Biochemist: The target is a GntR family transcriptional regulator from Pseudomonadota, possibly just one domain of it: MTGDARPIFRQIVDGIRKEIASGTLPTGSKLPSVRGLAMQLTINANTVAKAYNELTDLGLVESKKGLGLFVTQQQCTLSEEERTQKLEQATDDFINEIISLGFSHREIIEHVQGQLQTINKQDKER

The starting binder is a nanobody, numbered sequentially rather than by an antibody scheme: EVQLVESGGGLVQAGESLRLSCAASGSSIAGLAAGWYRQPPGKQREGVAAITDFGLKIYAESVKGRFAISKANAKNTVYLQMNSLRPEDTAVYYCKVVKDSVHYWGQGTQVTVSS

Predicted complex (target, then binder):
């Protein structure tokens, strides 16, 4: 929404997710340490740790002891049925969250298509 | 070893825009983290915007949606676009670059926003 005052940790999580999805951070890329990123951004290390914990819980990054934090393989190991169930659940959650906001069906579809096309376009340009 | 020189500050009226520039010399800033910080009169220095060595941008809540950080590697320059300026944005603005875990700061440029 306009005027989004999202916490800094949310900006970090969302930004890294986008960089991974676009391929700017490919599989195996090393991310700065918690302290290193906190230093780059001049923010509290706990904020970075919180963001990195969420990314780890999502399976997008993993810590390798003594080596640092790395982008994980982004391949799907789920069955087709499990993949479909996750897609349907995520779609239902999305619709439930936005249903009262007054967007037309067309506006919603165009917005989602635009976001997906942005991801595909970056992949082609790489 | 990295030298930073800020420019583009000045006196403006509320609602106007300014673009700050931070020209770097002594090293390329390609692939380096950078940021903008400000010190309002009588207050401690505070973070405004930052860009990581891999291109992630973050903003203080007070400036998100109004300010935009960017880095032009070909010009070895970091920018801060400041739109919809308010009197509370009045401060000395400092550029920072991080290289090899060392923080390099500019001398600062004054921004004054009158009502």
């Amino acid at each position: 929404m306009t005027g989004d005052a999202r916490p800094i940790f949310r900006q970090i999580v969302d930004g890294i997710r986008k960089e991974i999805a676009s391929g700017t951070l490919p599989t195996g890329s090393k991310l700065p340490s918690v302290r290193g990123l906190a230093m780059q951004l001049t923010i509290n290390a706990n904020t970075v740790a919180k963001a990195y914990n969420e990314l780890t819980d999502l399976g997008l990054v993993e810590s390798k002891k003594g080596l640092g934090l790395f982008v994980t393989q982004q391949q799907c190991t789920l069955s087709e049925e499990e993949r479909t169930q996750k897609l349907e659940q995520a779609t239902d959650d999305f619709i439930n969250e936005i249903i009262s906001l007054g967007f037309s069906h067309r506006e919603i579809i165009e917005h989602v298509q635009g976001q997906l096309q942005t991801i595909n376009k970056q992949d082609k340009e790489r | 070893e990295v030298q930073l020189v800020e420019s583009g500050g000045g006196l403006v009226q509320a609602g106007e825009s300014l673009r700050l520039s931070c020209a770097a010399s002594g090293s390329s800033i390609a692939g380096l983290a950078a940021g903008w910080y400000r010190q309002p009169p009588g207050k401690q220095r505070e973070g405004v915007a930052a860009i990581t060595d891999f291109g992630l941008k973050i903003y203080a809540e007070s400036v998100k949606g109004r300010f935009a950080i960017s880095k032009a590697n070909a010009k070895n320059t970091v920018y801060l676009q400041m739109n919809s300026l308010r009197p509370e944005d009045t401060a000395v603005y400092y550029c920072k670059v991080v290289k090899d875990s060392v923080h390099y700061w500019g001398q600062g440029t004054q921004v004054t926003v009158s009502s």

Where does it sit?

Structural biologist: On a largely helical surface. Binder CDR2 lies against a hydrophobic patch that includes target I12, I16, L25, L31, L37 and L41, while CDR3 reaches target M39 and T42. Target Q11 and Q40 offer hydrogen bonds. All structures here are computed, and effects on binding are judged by a model's interface score, not measured.

Biochemist: What comes of A to V at position 34, D to S at position 53 and S to R at position 101?

Structural biologist: Binder A34 has no stable contact, D53 packs against target Q40 and hydrogen-bonds to it through backbone and side chain, and S101 touches target M39. The variant is superior by the score and becomes the incumbent. S53 keeps both bonds, R101 still meets M39 despite the like charge of target R35 nearby, and V34 makes no lasting contact. Binder I58 gains target I12, while binder A50 loses target L41. No single mutation can take the credit yet.

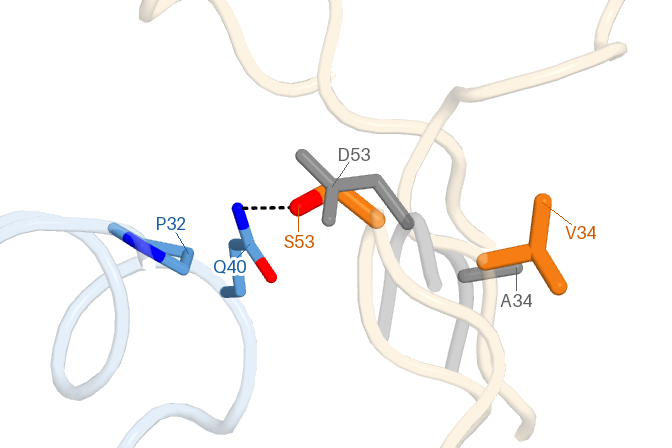
D to S at position 53 and A to V at position 34 near target P32 and Q40, with old side chains gray, new ones orange and target residues blue. These views use one predicted model apiece and draw its polar contacts as dashes; the text goes by what most predictions agree on, which may be fewer bonds.

Biochemist: And S to M at position 53, K to N at position 96 and V to I at position 102?

Structural biologist: Binder S53 bonds to target Q40, K96 bonds to target T42, and V102 grazes target M39. The combination is predicted to impair binding severely. No reliable pose emerges. Methionine lacks serine's hydroxyl and asparagine lacks lysine's reach, so two polar links may be lost.

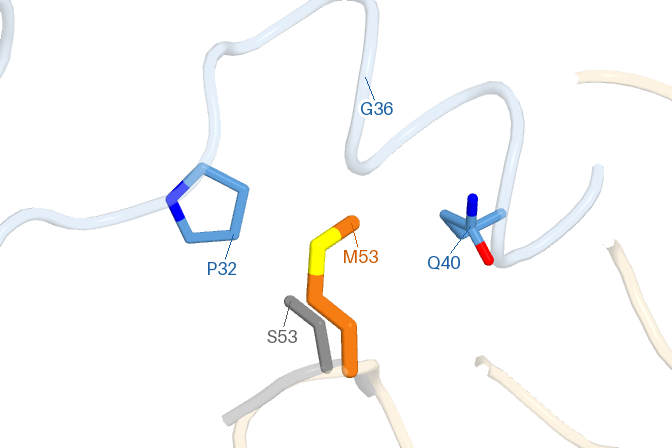
S to M at position 53, with target P32, G36 and Q40.

Biochemist: What about G to D at position 31?

Structural biologist: Binder G31, in CDR1, has no regular partner on the target. The variant is far inferior by the score. D31 has no partner either, so contacts don't explain it. Perhaps the loop needs a backbone shape that glycine adopts easily.

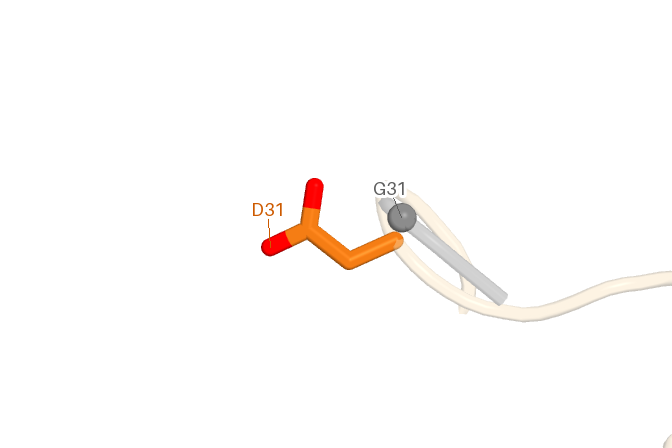
G to D at position 31, with the old binder overlaid on the new pose and no target residue close enough to draw.

Biochemist: Take F to D at position 54 with H to A at position 103.

Structural biologist: Binder F54 nestles among target I16, L25, L31, P32 and L37, and H103 rests on target M39. Predicted binding is greatly impaired. The placement becomes uncertain. Burying a carboxylate among hydrocarbon side chains is probably costly, though the alanine may contribute.

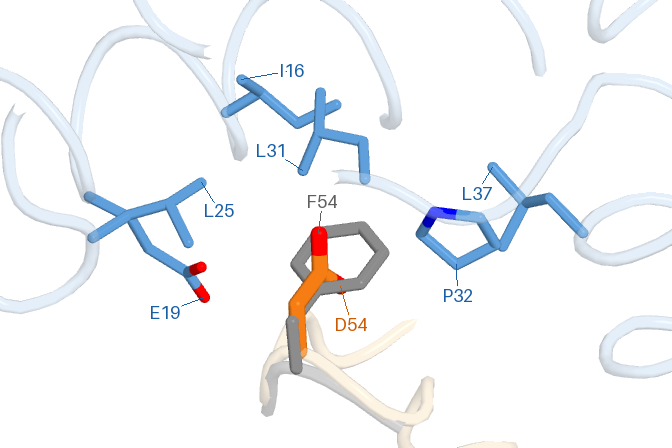
F to D at position 54, overlaid on the earlier pose, with target I16, L25, L31, P32 and L37.

Biochemist: How does V to T at position 98 fare?

Structural biologist: Binder V98, in CDR3, only brushes target M39 and Q40. By the score the variant is superior, and it is the new incumbent. T98 still just skims M39, so no added contact accounts for the gain. A hydroxyl in place of a methyl may suit a partly exposed spot.

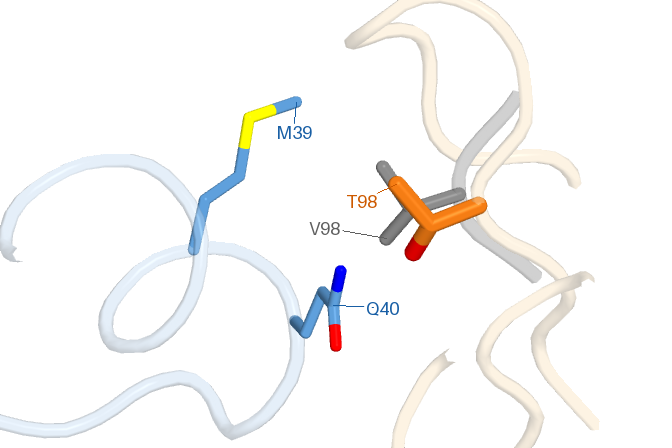
V to T at position 98, with target M39 and Q40.

Biochemist: Suppose we go back, with S to D at position 53.

Structural biologist: Binder S53 makes its backbone and side-chain bonds to target Q40. The reversal is predicted to impair binding. D53 makes both bonds and adds packing against Q40, so more contact need not help. Serine may provide the same bonds without the cost of stripping water from a charge, which suggests it contributed to the first gain.

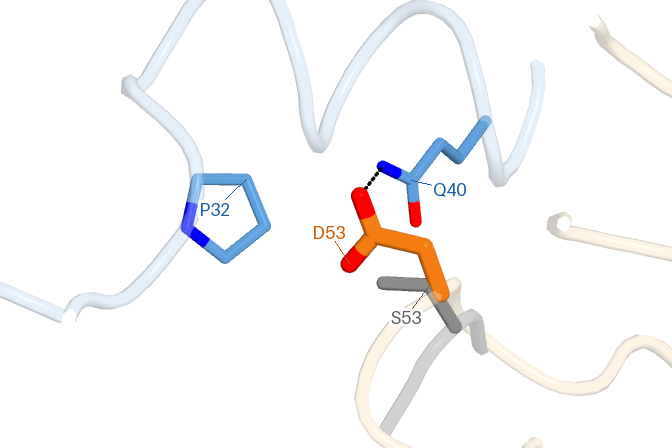
S to D at position 53, with target P32 and Q40.

Biochemist: What of F to Y at position 54, L to K at position 56 and Y to K at position 59?

Structural biologist: Binder F54 occupies its hydrophobic pocket, and in the incumbent its backbone also bonds to target R126. L56 lies against target G15 and E19, and the Y59 backbone bonds to target Q11. This variant is much inferior by the score. It has no dependable docking. Lysine might have paired with E19, but the mutations together make a greasy face much more polar.

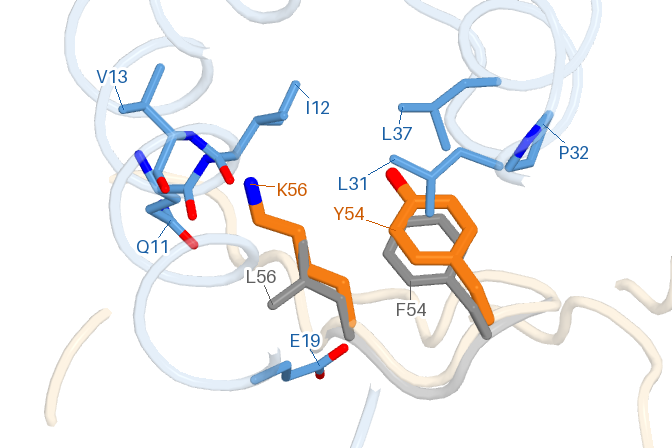
F to Y at position 54 and L to K at position 56, overlaid on the earlier pose, with target residues including I12, E19, L31 and L37.

Biochemist: And F to Y at position 54 alone?

Structural biologist: That isolates the ring packed against target I16, L25, L31, P32 and L37. One extra hydroxyl is predicted to impair binding sharply. The model cannot settle on a pose. The pocket probably lacks room or a partner for that hydroxyl, and this mutation alone could account for the previous result.

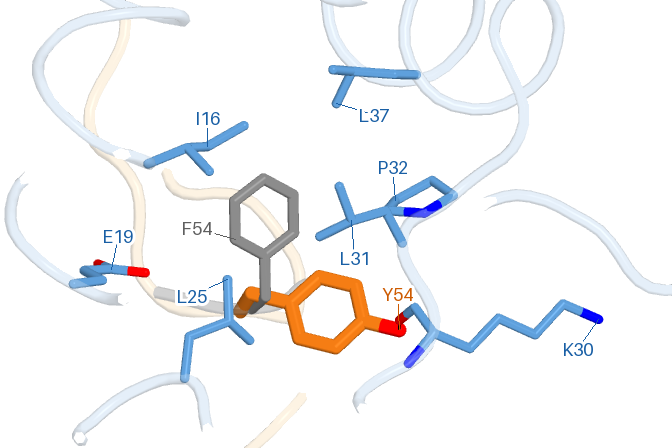
F to Y at position 54, with target residues including I16, L25, L31, P32 and L37.

Biochemist: How about I to R at position 58 with R to F at position 101?

Structural biologist: Binder I58 fits against target I8, Q11, I12 and L41, while R101 contacts target M39. The score rates the pair far inferior. The binding geometry is unresolved. I suspect the long, charged arginine in a mostly nonpolar niche, but the two effects aren't separated.

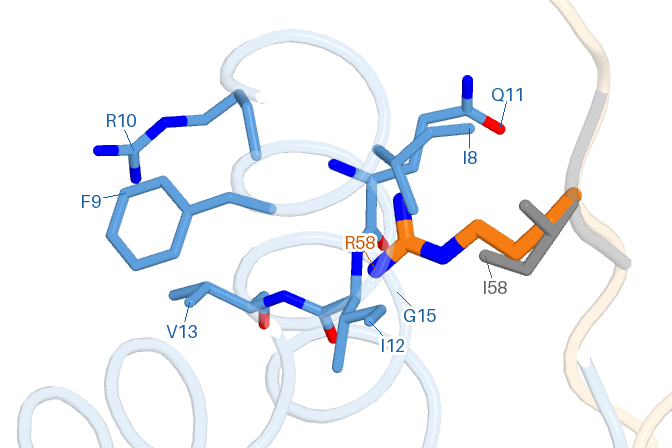
I to R at position 58, overlaid on the earlier pose, with target residues including I8, Q11 and I12.

Biochemist: What does F to P at position 54 do?

Structural biologist: Binder F54 supplies the ring in the pocket and the backbone bond to target R126. A large impairment of binding is predicted. No trustworthy complex appears. Proline is nonpolar, but it likely underfills the pocket and constrains the loop. Taken with aspartate and tyrosine, this suggests that shape and hydrophobicity both matter.

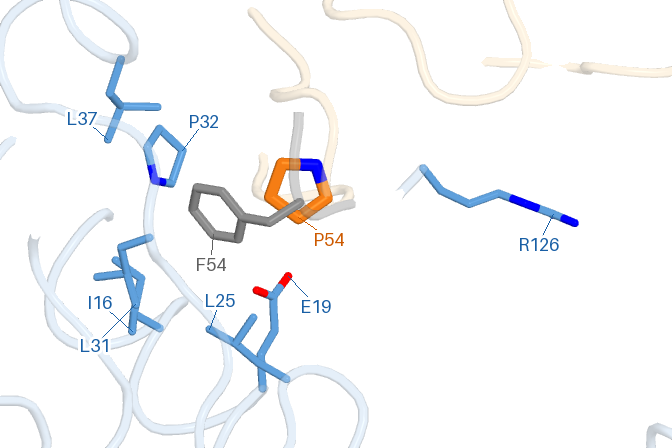
F to P at position 54, with target residues including I16, L25, L31, L37 and R126.

Biochemist: Consider L to T at position 56 and T to M at position 98.

Structural biologist: Binder L56 covers target G15 and E19, and T98 makes glancing contact with target M39. Together the mutations are far inferior by the score. M98 gains packing on target M39 and Q40, but T56 reaches only G15, and binder F54 loses target L31. The shorter residue at 56 may loosen CDR2, although methionine could also be at fault.

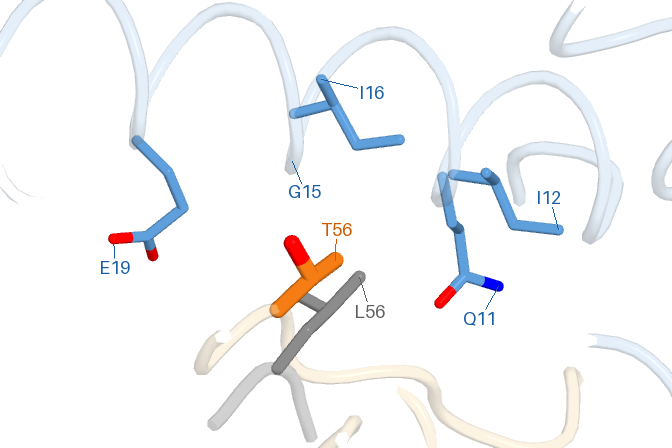
L to T at position 56, with target Q11, I12, G15, I16 and E19.

Biochemist: What happens with S to N at position 53, I to S at position 58 and K to R at position 96?

Structural biologist: Binder S53 and K96 bond to target Q40 and T42 respectively, and I58 sits in the niche by target I8, I12 and L41. These mutations are predicted to impair binding heavily. The pose is too uncertain to read. Serine at 58 would give up hydrophobic packing, and the larger polar residues may misalign the bonds.

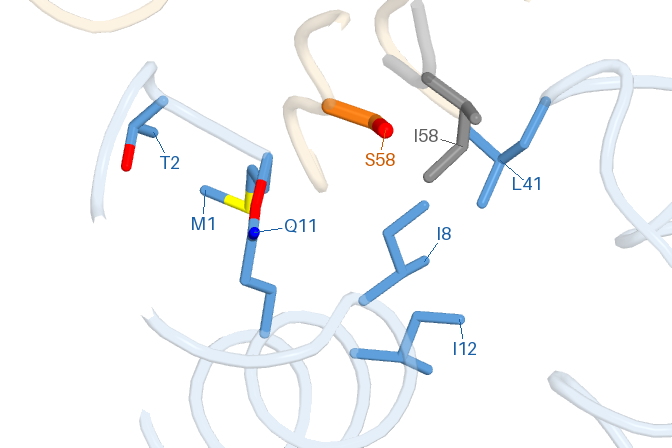
I to S at position 58, with target residues including I8, Q11, I12 and L41.

Biochemist: And S to N at position 53, this time with Y to N at position 59 and H to G at position 103?

Structural biologist: Binder S53 engages target Q40, the Y59 backbone engages target Q11, and H103 leans on target M39. By the score, this is greatly inferior. The nanobody finds no well-defined position. N53 is common to both variants, making it a suspect, but it never appears alone.

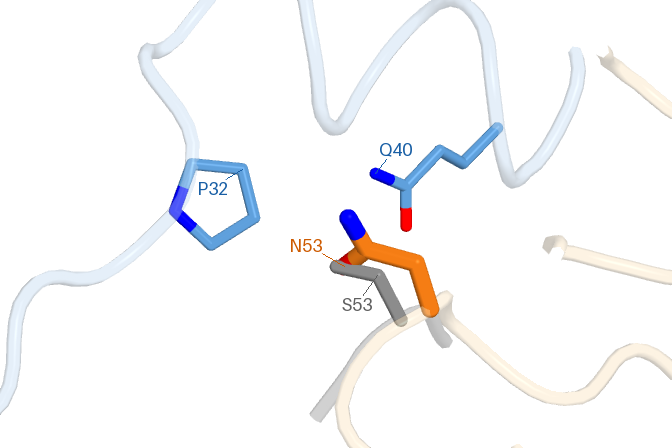
S to N at position 53, with target P32 and Q40.

Biochemist: What about A to L at position 33 with I to F at position 58?

Structural biologist: Binder A33 sits against target Q40, and I58 against target I8, Q11, I12 and L41. The prediction is strongly impaired binding. No convincing arrangement results. Both replacements are hydrophobic but bulkier, so crowding at either site is plausible.

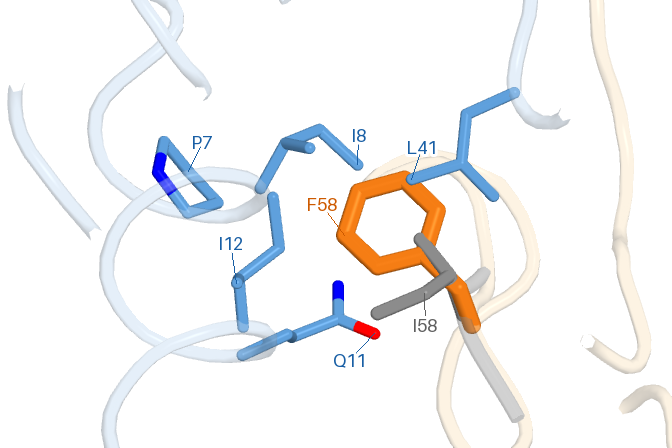
I to F at position 58, overlaid on the earlier pose, with target P7, I8, Q11, I12 and L41.

Biochemist: How do R to P at position 101 and H to W at position 103 fare?

Structural biologist: Both original CDR3 residues lie against target M39. The pair is predicted to improve binding and takes over as incumbent. W103 packs against M39, P101 hardly reaches it, and binder T98 now presses on target M39 and Q40. Binder E61 and K64 lose contact with target P7 and Q11 respectively. Proline may steady the loop, and it removes a positive charge near target R35, but either mutation could be responsible.

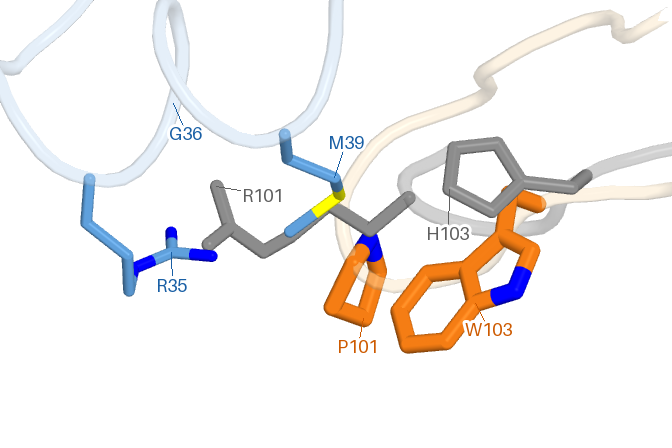
R to P at position 101 and H to W at position 103, with target R35, G36 and M39.

Biochemist: Take G to H at position 55, D to Y at position 100 and W to F at position 103.

Structural biologist: Binder G55 lightly touches target E19, D100 forms a salt bridge with target R35, and W103 contacts target M39. The variant proves far inferior by the score. Y100 and F103 both meet M39, and H55 has no stable contact. The pose shifts, with binder F54, L56 and I58 losing target L31, E19 and I8 respectively. Losing the salt bridge or the flexible glycine could explain that.

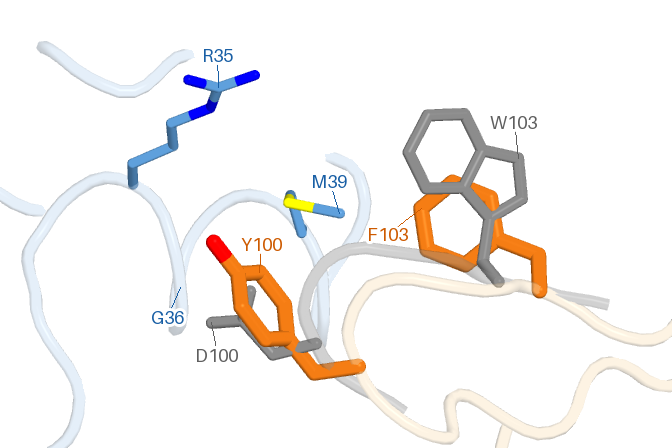
D to Y at position 100 and W to F at position 103, with target R35, G36 and M39.

Biochemist: And W to S at position 103?

Structural biologist: Binder W103 lays its ring against target M39. Predicted binding is essentially unchanged, so the incumbent stays. S103 makes no persistent contact, which implies that the ring's packing is dispensable. That hints that P101 mattered more in the earlier pair, though it isn't tested alone.

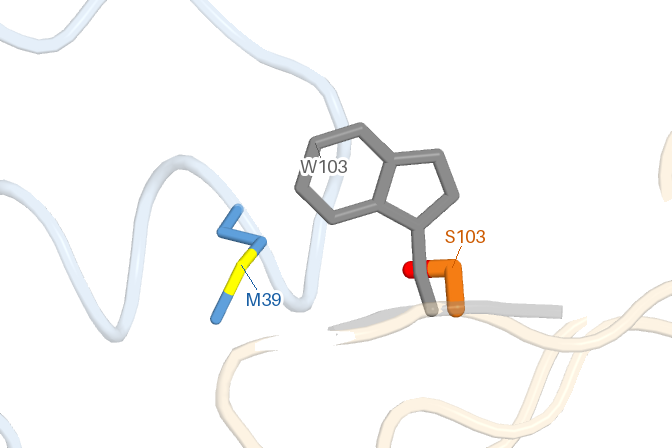
W to S at position 103, with target M39.

Biochemist: Which design is best overall?

Structural biologist: The one carrying V34, S53, T98, P101 and W103. It is far superior to the start by the score, and its interface is predicted with confidence.

Its sequence is: EVQLVESGGGLVQAGESLRLSCAASGSSIAGLAVGWYRQPPGKQREGVAAITSFGLKIYAESVKGRFAISKANAKNTVYLQMNSLRPEDTAVYYCKVTKDPVWYWGQGTQVTVSS

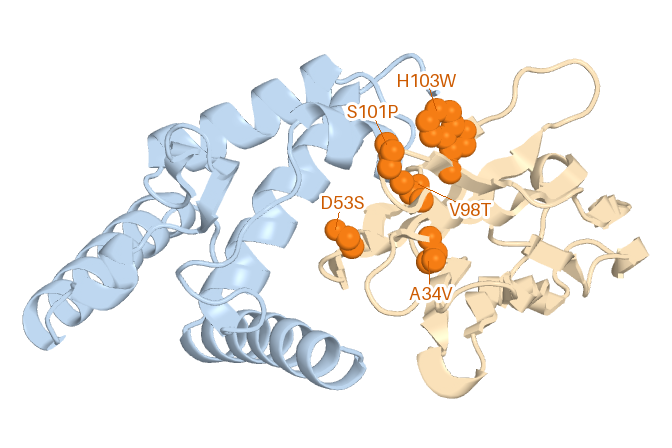
The whole final complex, with the target pale blue, the binder pale orange and side chains that differ from the start as orange spheres.

Biochemist: So what does this target want from a binder?

Structural biologist: The predictions favor a closely fitted hydrophobic CDR2. The clearest case is phenylalanine at binder position 54, against target I16, L25, L31 and P32. Medium-sized aliphatic residues at 56 and 58 also appear favored, though that evidence comes from combined mutations.

Around this core, the predictions prefer a small, neutral serine at 53 for target Q40. The best model also keeps binder A33 against Q40, the Y59 backbone bonded to target Q11, Y37 and K96 bonded to target T42, and acidic D100 paired with target R35. Near target M39, threonine at 98 is favored and proline at 101 probably helps, while 103 accepts tryptophan or serine.

They argue against tyrosine or proline at 54, aspartate at 31 or 53 and, less directly, charge in the hydrophobic pockets or extra bulk at 33 and 58.